# Nanobody variants against a Parcubacteria signal recognition particle protein

The target, annotated as RNA signal recognition particle from the Parcubacteria group and possibly a single domain, had the sequence: MAKYVDGFVFTVPEKNLSIYKKMAKEASVVWKKFGALDYKECRANNLSPDMHGMKAWSFPKMVKPKQGEEIWFSFIVYKSKKDRDAVNKKVMEYFNKKYANVEMKMPFDMKRFCTAGFTVEVE

The starting nanobody, numbered sequentially along its chain, was: QVQLVESGGGLVQPGGSLRLSCAASGFTSSLFYMAWFRQAPGKEREGVSWLNVLFGYTTYVDSVKDRFTISRHNANNTVYLQMNMLKPEDTAIYYCAASSRMYANRSAKPYDYWGQGTQVTVSS

The two are predicted to dock like this:
Amino acid sequence: MAKYVDGFVFTVPEKNLSIYKKMAKEASVVWKKFGALDYKECRANNLSPDMHGMKAWSFPKMVKPKQGEEIWFSFIVYKSKKDRDAVNKKVMEYFNKKYANVEMKMPFDMKRFCTAGFTVEVE
Amino acid sequence: QVQLVESGGGLVQPGGSLRLSCAASGFTSSLFYMAWFRQAPGKEREGVSWLNVLFGYTTYVDSVKDRFTISRHNANNTVYLQMNMLKPEDTAIYYCAASSRMYANRSAKPYDYWGQGTQVTVSS
């Protein structure tokens, strides 16, 4: 079975960087504990690479970050689509129990968040 | 202010199907959990299905597993409950609920936003 990837593109307000990194670190540990092969949370560094005169769409045009927001590209790698579903079930059950009585809000806006699943075709 | 409006309820024979819709409007960009609850006559409200919109995690109460499917259409902020193989015991008022919590258990407590409910009657 082909490996599988959950991909994410979103924005995080700069003022929330520390809070988000703390949440992401815990998530990384838990996803890997339950079987994820890799977990990366990547903050944008170069959103305007030199295209040498070629016209191309860009992450800022796609995502439209507000002033004070940074674009993130994050992904989680699994052994297969079936394994991804099993891992996510375990992770969600763990966090739903751990934070059952805690109001934990995501430090970013869903209007500028997208996610999708991807089949690994080449590695 | 978030508003949730259910539709798609009605009368159906056992074995039939219905699709419930929950349209969300207002300030919905912070909603991370959507759920369906139901309340049968003389019974307490119970959870039916839950969806974490961030990770696509779905879960169901055992009595509806493999018969009901929760889904979401991102373009119109609508959550659906496809109900197949309906039984008389599925008769209830069905409520849509939403939470801004990133993690929510299966109880009603974490859900701050509720629709008015839509009646589903399964009659032989």

The site combined the target's helical residues Trp31, Met92, Phe95 and Asn96, strand residues Phe8 and Phe113, and a loop containing Met104, Met106 and Met110. All three of the nanobody's CDR loops contributed contacts. Structures and outcomes alike were predicted computationally, and binding was never measured. Each variant was made from, and compared with, the best design so far, called the incumbent.

## 1. Arg101Ile/Met102Phe/Asn105Ser

In CDR3, Arg101 lay against target Glu103 and Asn105 against target Ala100. Met102 touched the target's Met23, Met104 and Met106, and formed a backbone-to-backbone hydrogen bond with Met104. The variant was expected to be a much weaker binder. It could not be placed reliably on the target, and no single edit could be blamed.

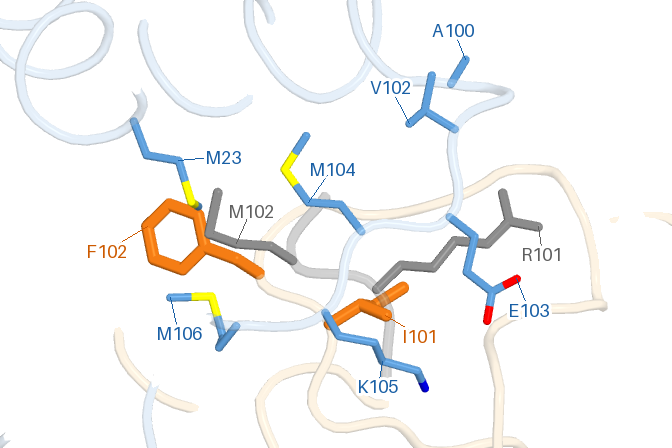
Met102Phe and Arg101Ile near target Met23, Glu103, Met104 and Met106, with old side chains gray, new ones orange and target residues blue. Only one of the repeated predictions is pictured each time, with dashes for its possible hydrogen bonds; a bond that most other predictions lack is treated as absent in the text.

## 2. Ser29Asp/Phe55Thr/Tyr57Leu

Ser29 in CDR1 touched target Lys111. In CDR2, Phe55 met the target's Phe8, Trp31 and Met92 while its backbone hydrogen-bonded to Arg84, and Tyr57 covered target Lys89 and Met92. These edits were expected to reduce affinity sharply. No dependable binding mode emerged, plausibly because smaller side chains could not replace the aromatic surface.

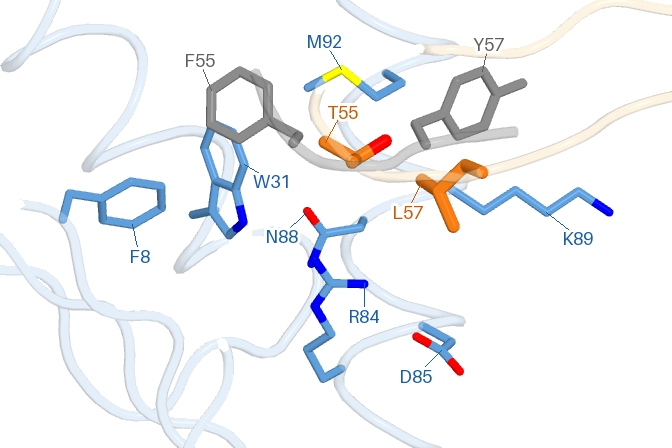
Phe55Thr and Tyr57Leu beside target Phe8, Trp31, Lys89 and Met92.

## 3. Tyr103Asn

The ring of CDR3 Tyr103 sat among the target's Met92, Phe95, Tyr99 and Met104. Asparagine here was expected to make a far weaker binder. Its placement was uncertain, but a short polar amide would probably fill this hydrophobic pocket poorly.

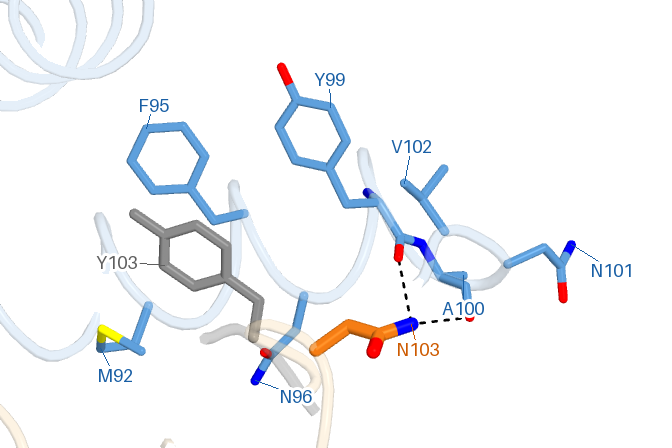
Tyr103Asn with target Met92, Phe95 and Tyr99.

## 4. Phe32Val/Tyr57Asn/Arg101Gly

Phe32 in CDR1 rested on target Met106 and Met110, Tyr57 on target Lys89 and Met92, and Arg101 on target Glu103. A reduction in affinity was expected. The resulting complex was poorly defined; each edit shrank a contacting side chain, so the loss may have been shared.

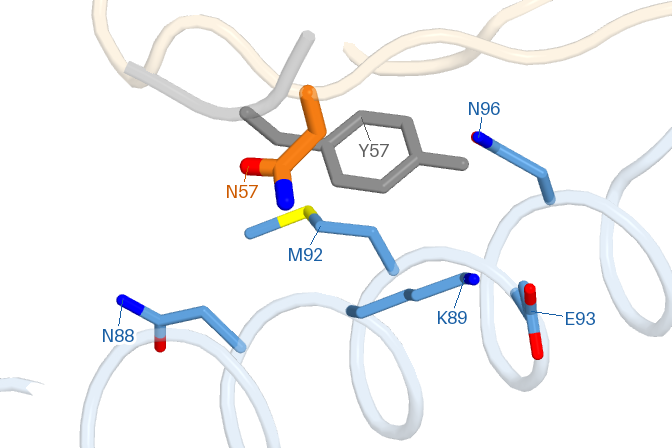
Tyr57Asn near target Lys89, Met92 and Glu93.

## 5. Ser29Ile/Tyr33Phe/Ser100Gln

Ser29 adjoined target Lys111, CDR1 Tyr33 hydrogen-bonded to target Asn96, and CDR3 Ser100 only grazed target Met104 and Lys105. The combination was expected to bind much more weakly. Its contacts could not be established. Removing the Tyr33 hydroxyl may have cost a hydrogen bond, although either enlarged residue could also have interfered.

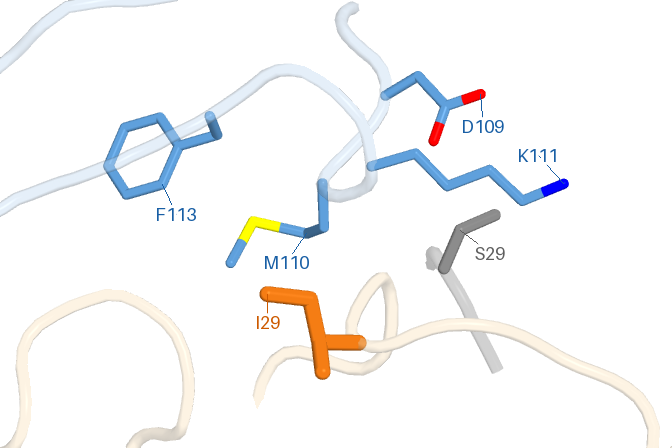
Ser29Ile, laid onto the earlier design's pose, near target Met110 and Lys111.

## 6. Tyr103Ser

This edit again replaced the ring enclosed by target Met92, Phe95, Tyr99 and Met104. Affinity was expected to fall steeply. No trustworthy arrangement was found. Serine retained a hydroxyl but little bulk, suggesting that the pocket depended on the ring.

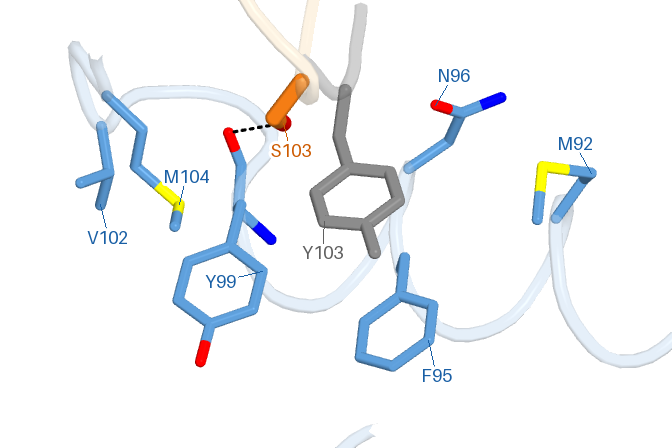
Tyr103Ser among target Met92, Phe95, Tyr99 and Met104.

## 7. Met102Phe

The methionine touching target Met23, Met104 and Met106 was now changed alone. A weaker binder was expected, though the loss was smaller than in variant 1. The interface remained unresolved. Phenylalanine preserved hydrophobicity, so its broad, rigid shape was the likelier difficulty.

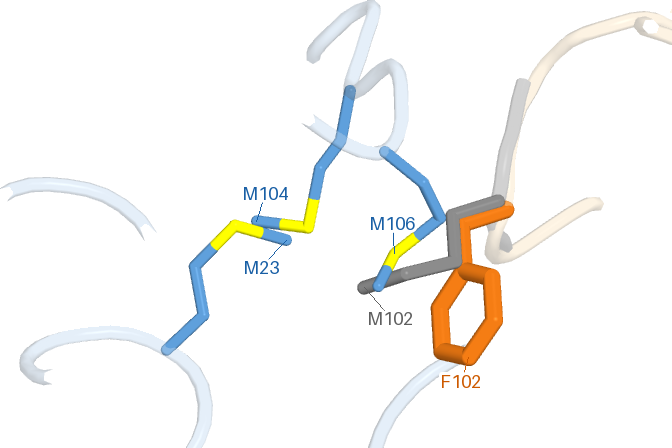
Met102Phe against target Met23, Met104 and Met106.

## 8. Tyr103Pro

Proline replaced the tyrosine in the pocket formed by target Met92, Phe95, Tyr99 and Met104. The edit was expected to reduce affinity, less severely than asparagine or serine. No reliable complex explained that difference, but proline's compact ring presumably also left the pocket underfilled.

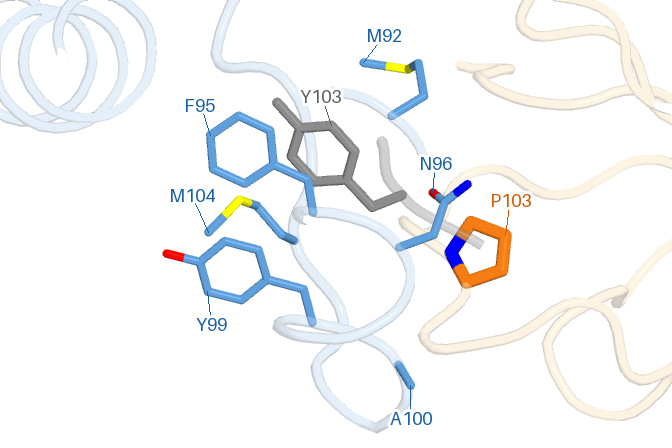
Tyr103Pro, laid onto the earlier design's pose, with target Met92, Phe95 and Tyr99.

## 9. Tyr57Arg

Tyr57 lay across the target helix at Lys89 and Met92. With arginine, the nanobody was expected to be a much weaker binder. Its position on the target became uncertain. The edit removed an aromatic face and may have brought positive charge too close to target Lys89.

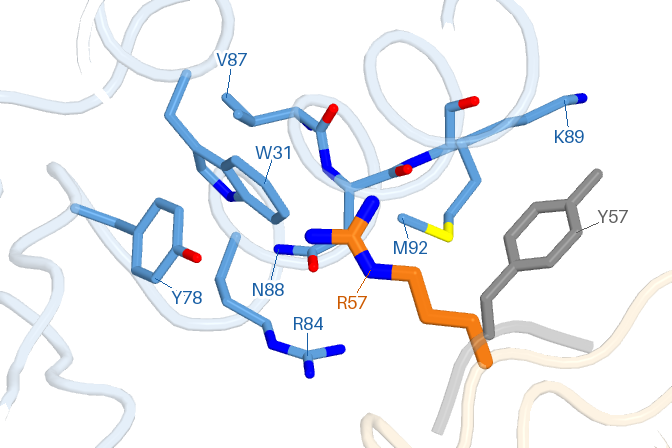
Tyr57Arg, laid onto the earlier design's pose, near target Arg84, Lys89 and Met92.

## 10. Ser29Trp/Tyr33Asn/Met102Glu

Ser29 contacted target Lys111, Tyr33 bonded to target Asn96, and Met102 nestled against target Met23, Met104 and Met106. Together the edits were expected to reduce affinity greatly. No convincing geometry was obtained. A carboxylate among methionines would likely be costly, though the CDR1 edits may have contributed.

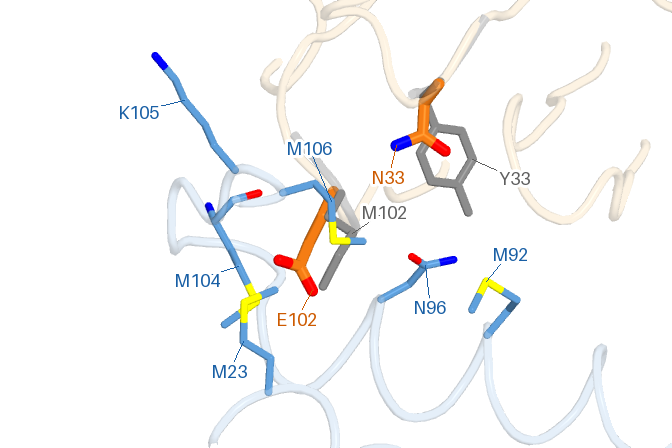
Met102Glu and Tyr33Asn, laid onto the earlier design's pose, near target Asn96, Met104 and Met106.

## 11. Tyr57Pro

The CDR2 ring covering target Lys89 and Met92 was exchanged for proline. This variant was expected to be a weaker binder, and it could not be positioned with confidence. Like arginine, proline lacked the flat aromatic face that this helix appeared to favor.

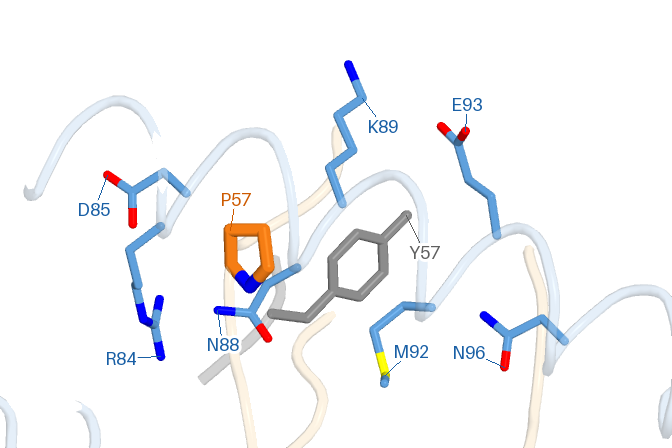
Tyr57Pro beside target Lys89, Met92 and Glu93.

## 12. Met102Leu

Met102 reached target Met23, Met104 and Met106 and paired its backbone with that of Met104. Leucine was expected to enhance affinity, and the variant became the incumbent.

Leu102 kept the backbone bond and the contact with target Met106, but its packing against Met23 and Met104 lapsed. Binder Phe55 also lost its contact with target Phe8 and its bond to Arg84. The contacts therefore did not explain the gain. Leucine may have fitted more readily, being less flexible than methionine and less bulky than phenylalanine.

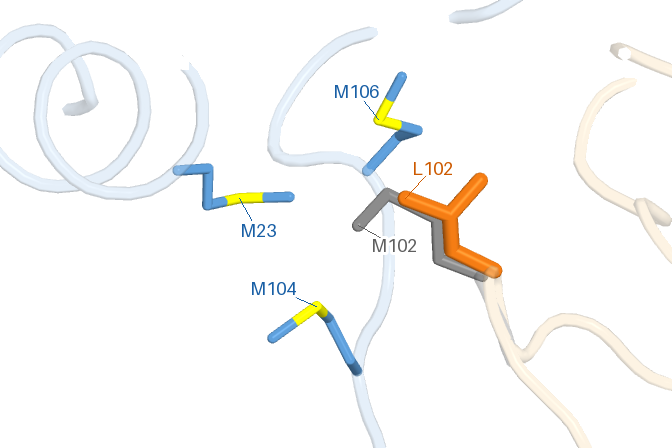
Met102Leu with target Met23, Met104 and Met106.

## 13. Phe32Tyr/Leu54Ile/Tyr103Phe

In the incumbent, Phe32 touched target Met106 and Met110, CDR2 Leu54 touched target Phe113, and Tyr103 occupied its hydrophobic pocket. The variant was expected to be a stronger binder, and all three edits were carried forward.

Tyr32 kept its predecessor's contacts, reached target Lys105 and hydrogen-bonded to the backbone of target Met106. Ile54 spanned the target's Met106, Met110 and Phe113. Phe103 retained the same pocket partners, suggesting that the hydroxyl was dispensable. Elsewhere, Phe55 regained its bond to target Arg84 and Ser100 formed one with target Lys105, while Tyr57 lost a contact with target Glu93 and Asn105 drew back from target Ala100. The added packing and hydrogen bonds plausibly helped, but no edit was isolated.

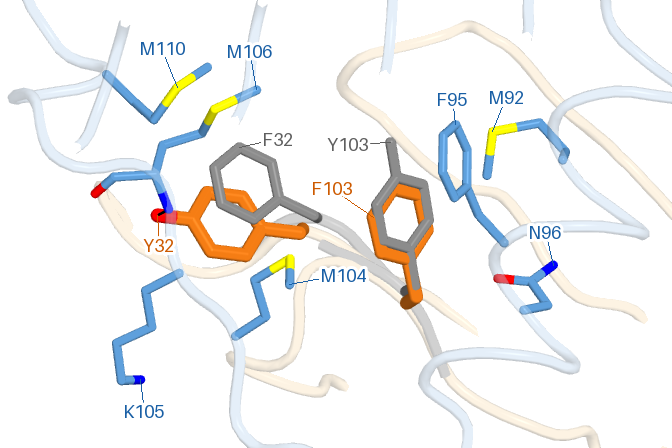
Tyr103Phe and Phe32Tyr with target Met92, Phe95, Lys105, Met106 and Met110.

## 14. Asn52Gln

Asn52 in CDR2 leaned on target Met92. Lengthening it by a methylene was expected to enhance affinity, making this variant the incumbent. Gln52 still touched Met92, while Phe55 recovered its contact with target Phe8 and Tyr57 with target Glu93. The benefit may thus have been indirect, through better seating of CDR2.

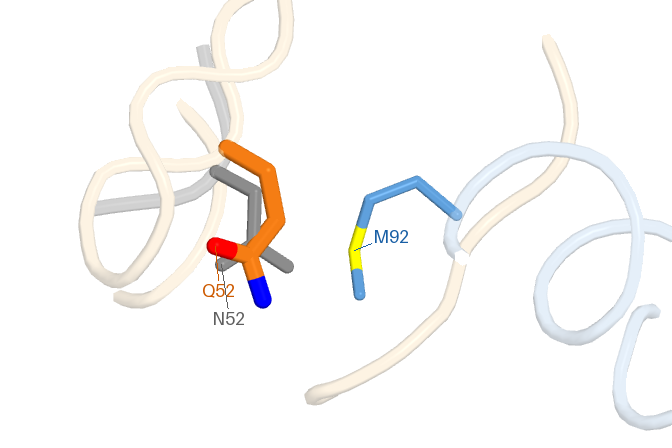
Asn52Gln against target Met92.

## 15. Ser30Glu/Asn105Asp/Tyr111Phe

Neither CDR1 Ser30 nor CDR3 Tyr111 had a consistent target partner, and Asn105 only brushed target Ala100. Affinity was expected to remain about the same, so the incumbent was retained. Glu30 marginally reached target Lys105, Asp105 skimmed target Asn96 and Ala100, and Phe111 made no lasting contact. These positions seemed too peripheral for such edits to matter.

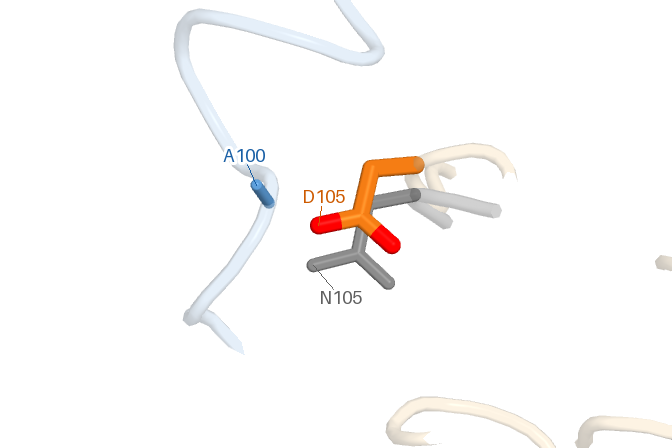
Asn105Asp near target Ala100.

## 16. Ser30Glu/Ala104Ile/Asn105Asp

Ser30 and Asn105 lay at the interface margin, whereas the backbone of CDR3 Ala104 hydrogen-bonded to target Asn96. The result was expected to be a weaker binder. Yet Ile104 kept that bond, Glu30 formed a salt bridge with target Lys105, and Asp105 lightly touched target Asn96 and Ala100. These contacts did not account for the loss. Comparison with variant 15 pointed to the bulkier, branched Ile104, although the two also differed at binder position 111.

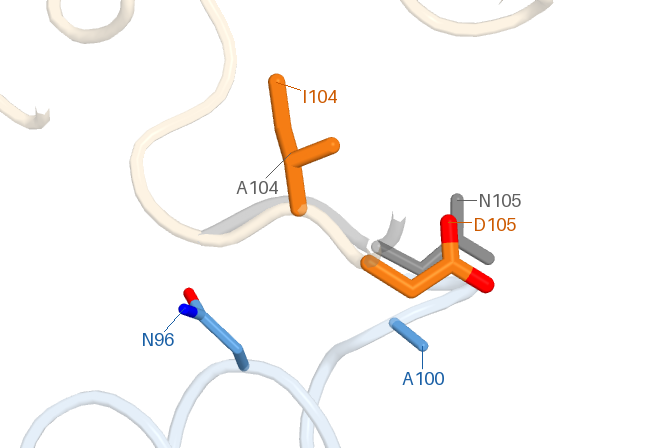
Ala104Ile and Asn105Asp beside target Asn96 and Ala100.

## 17. Phe27Met/Phe55Arg/Phe103Glu

Phe27 in CDR1 had no persistent target contact. Phe55 engaged the target's Phe8, Trp31, Met92 and Arg84, and Phe103 its Met92, Phe95, Tyr99 and Met104. A large reduction in affinity was expected. No credible complex formed, probably because charged side chains had replaced rings in both hydrophobic pockets.

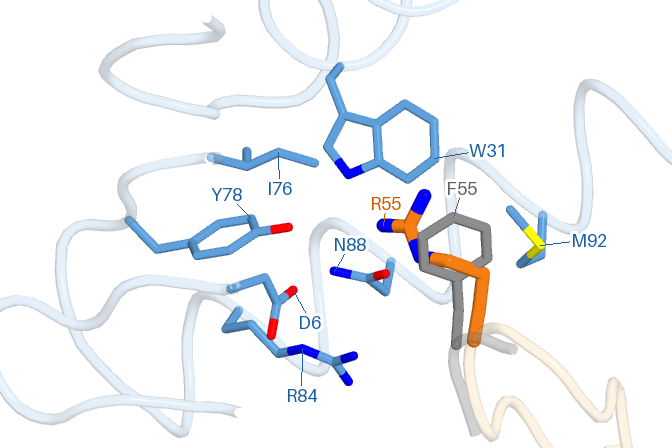
Phe55Arg, laid onto the earlier design's pose, near target Trp31, Arg84 and Met92.

## The resulting design and the target's preferences

The best design was variant 14, carrying Phe32Tyr/Asn52Gln/Leu54Ile/Met102Leu/Tyr103Phe. It was expected to be a much stronger binder than the starting nanobody, with a moderately confident predicted interface.

Its sequence was: QVQLVESGGGLVQPGGSLRLSCAASGFTSSLYYMAWFRQAPGKEREGVSWLQVIFGYTTYVDSVKDRFTISRHNANNTVYLQMNMLKPEDTAIYYCAASSRLFANRSAKPYDYWGQGTQVTVSS

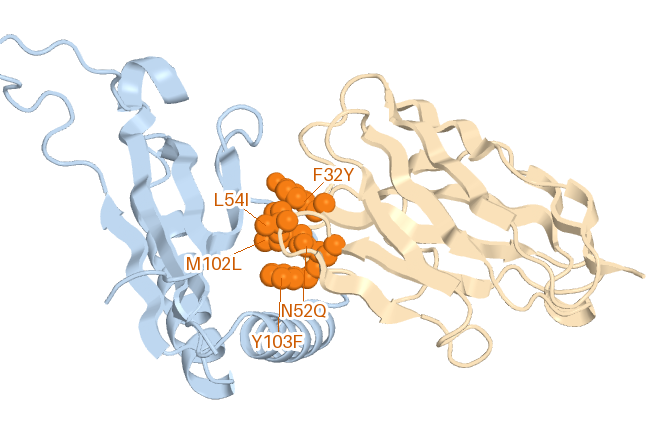
The whole final complex, with the target pale blue, the binder pale orange and side chains differing from the start as orange spheres.

The predictions favored aromatic residues around target Met92: binder Phe103 toward Phe95 and Tyr99, Phe55 toward Phe8 and Trp31, and Tyr57 along Lys89. Single edits supported this at positions 103 and 57, whereas position 55 was only changed in combination. Glutamine was preferred to asparagine at neighboring position 52.

Against the target's methionine-rich loop, the predictions favored leucine at binder position 102, its backbone paired with target Met104, and, as part of a joint edit, Tyr32 and Ile54. Binder Tyr33 and the backbone of Ala104 supplied hydrogen bonds to target Asn96, and both were best left unchanged.

The changes to avoid, on these predictions, were small or charged replacements for the interface rings, phenylalanine or possibly charge at position 102, and probably bulk at position 104. Acidic residues added at the rim brought no predicted gain, even in the variant that formed a salt bridge.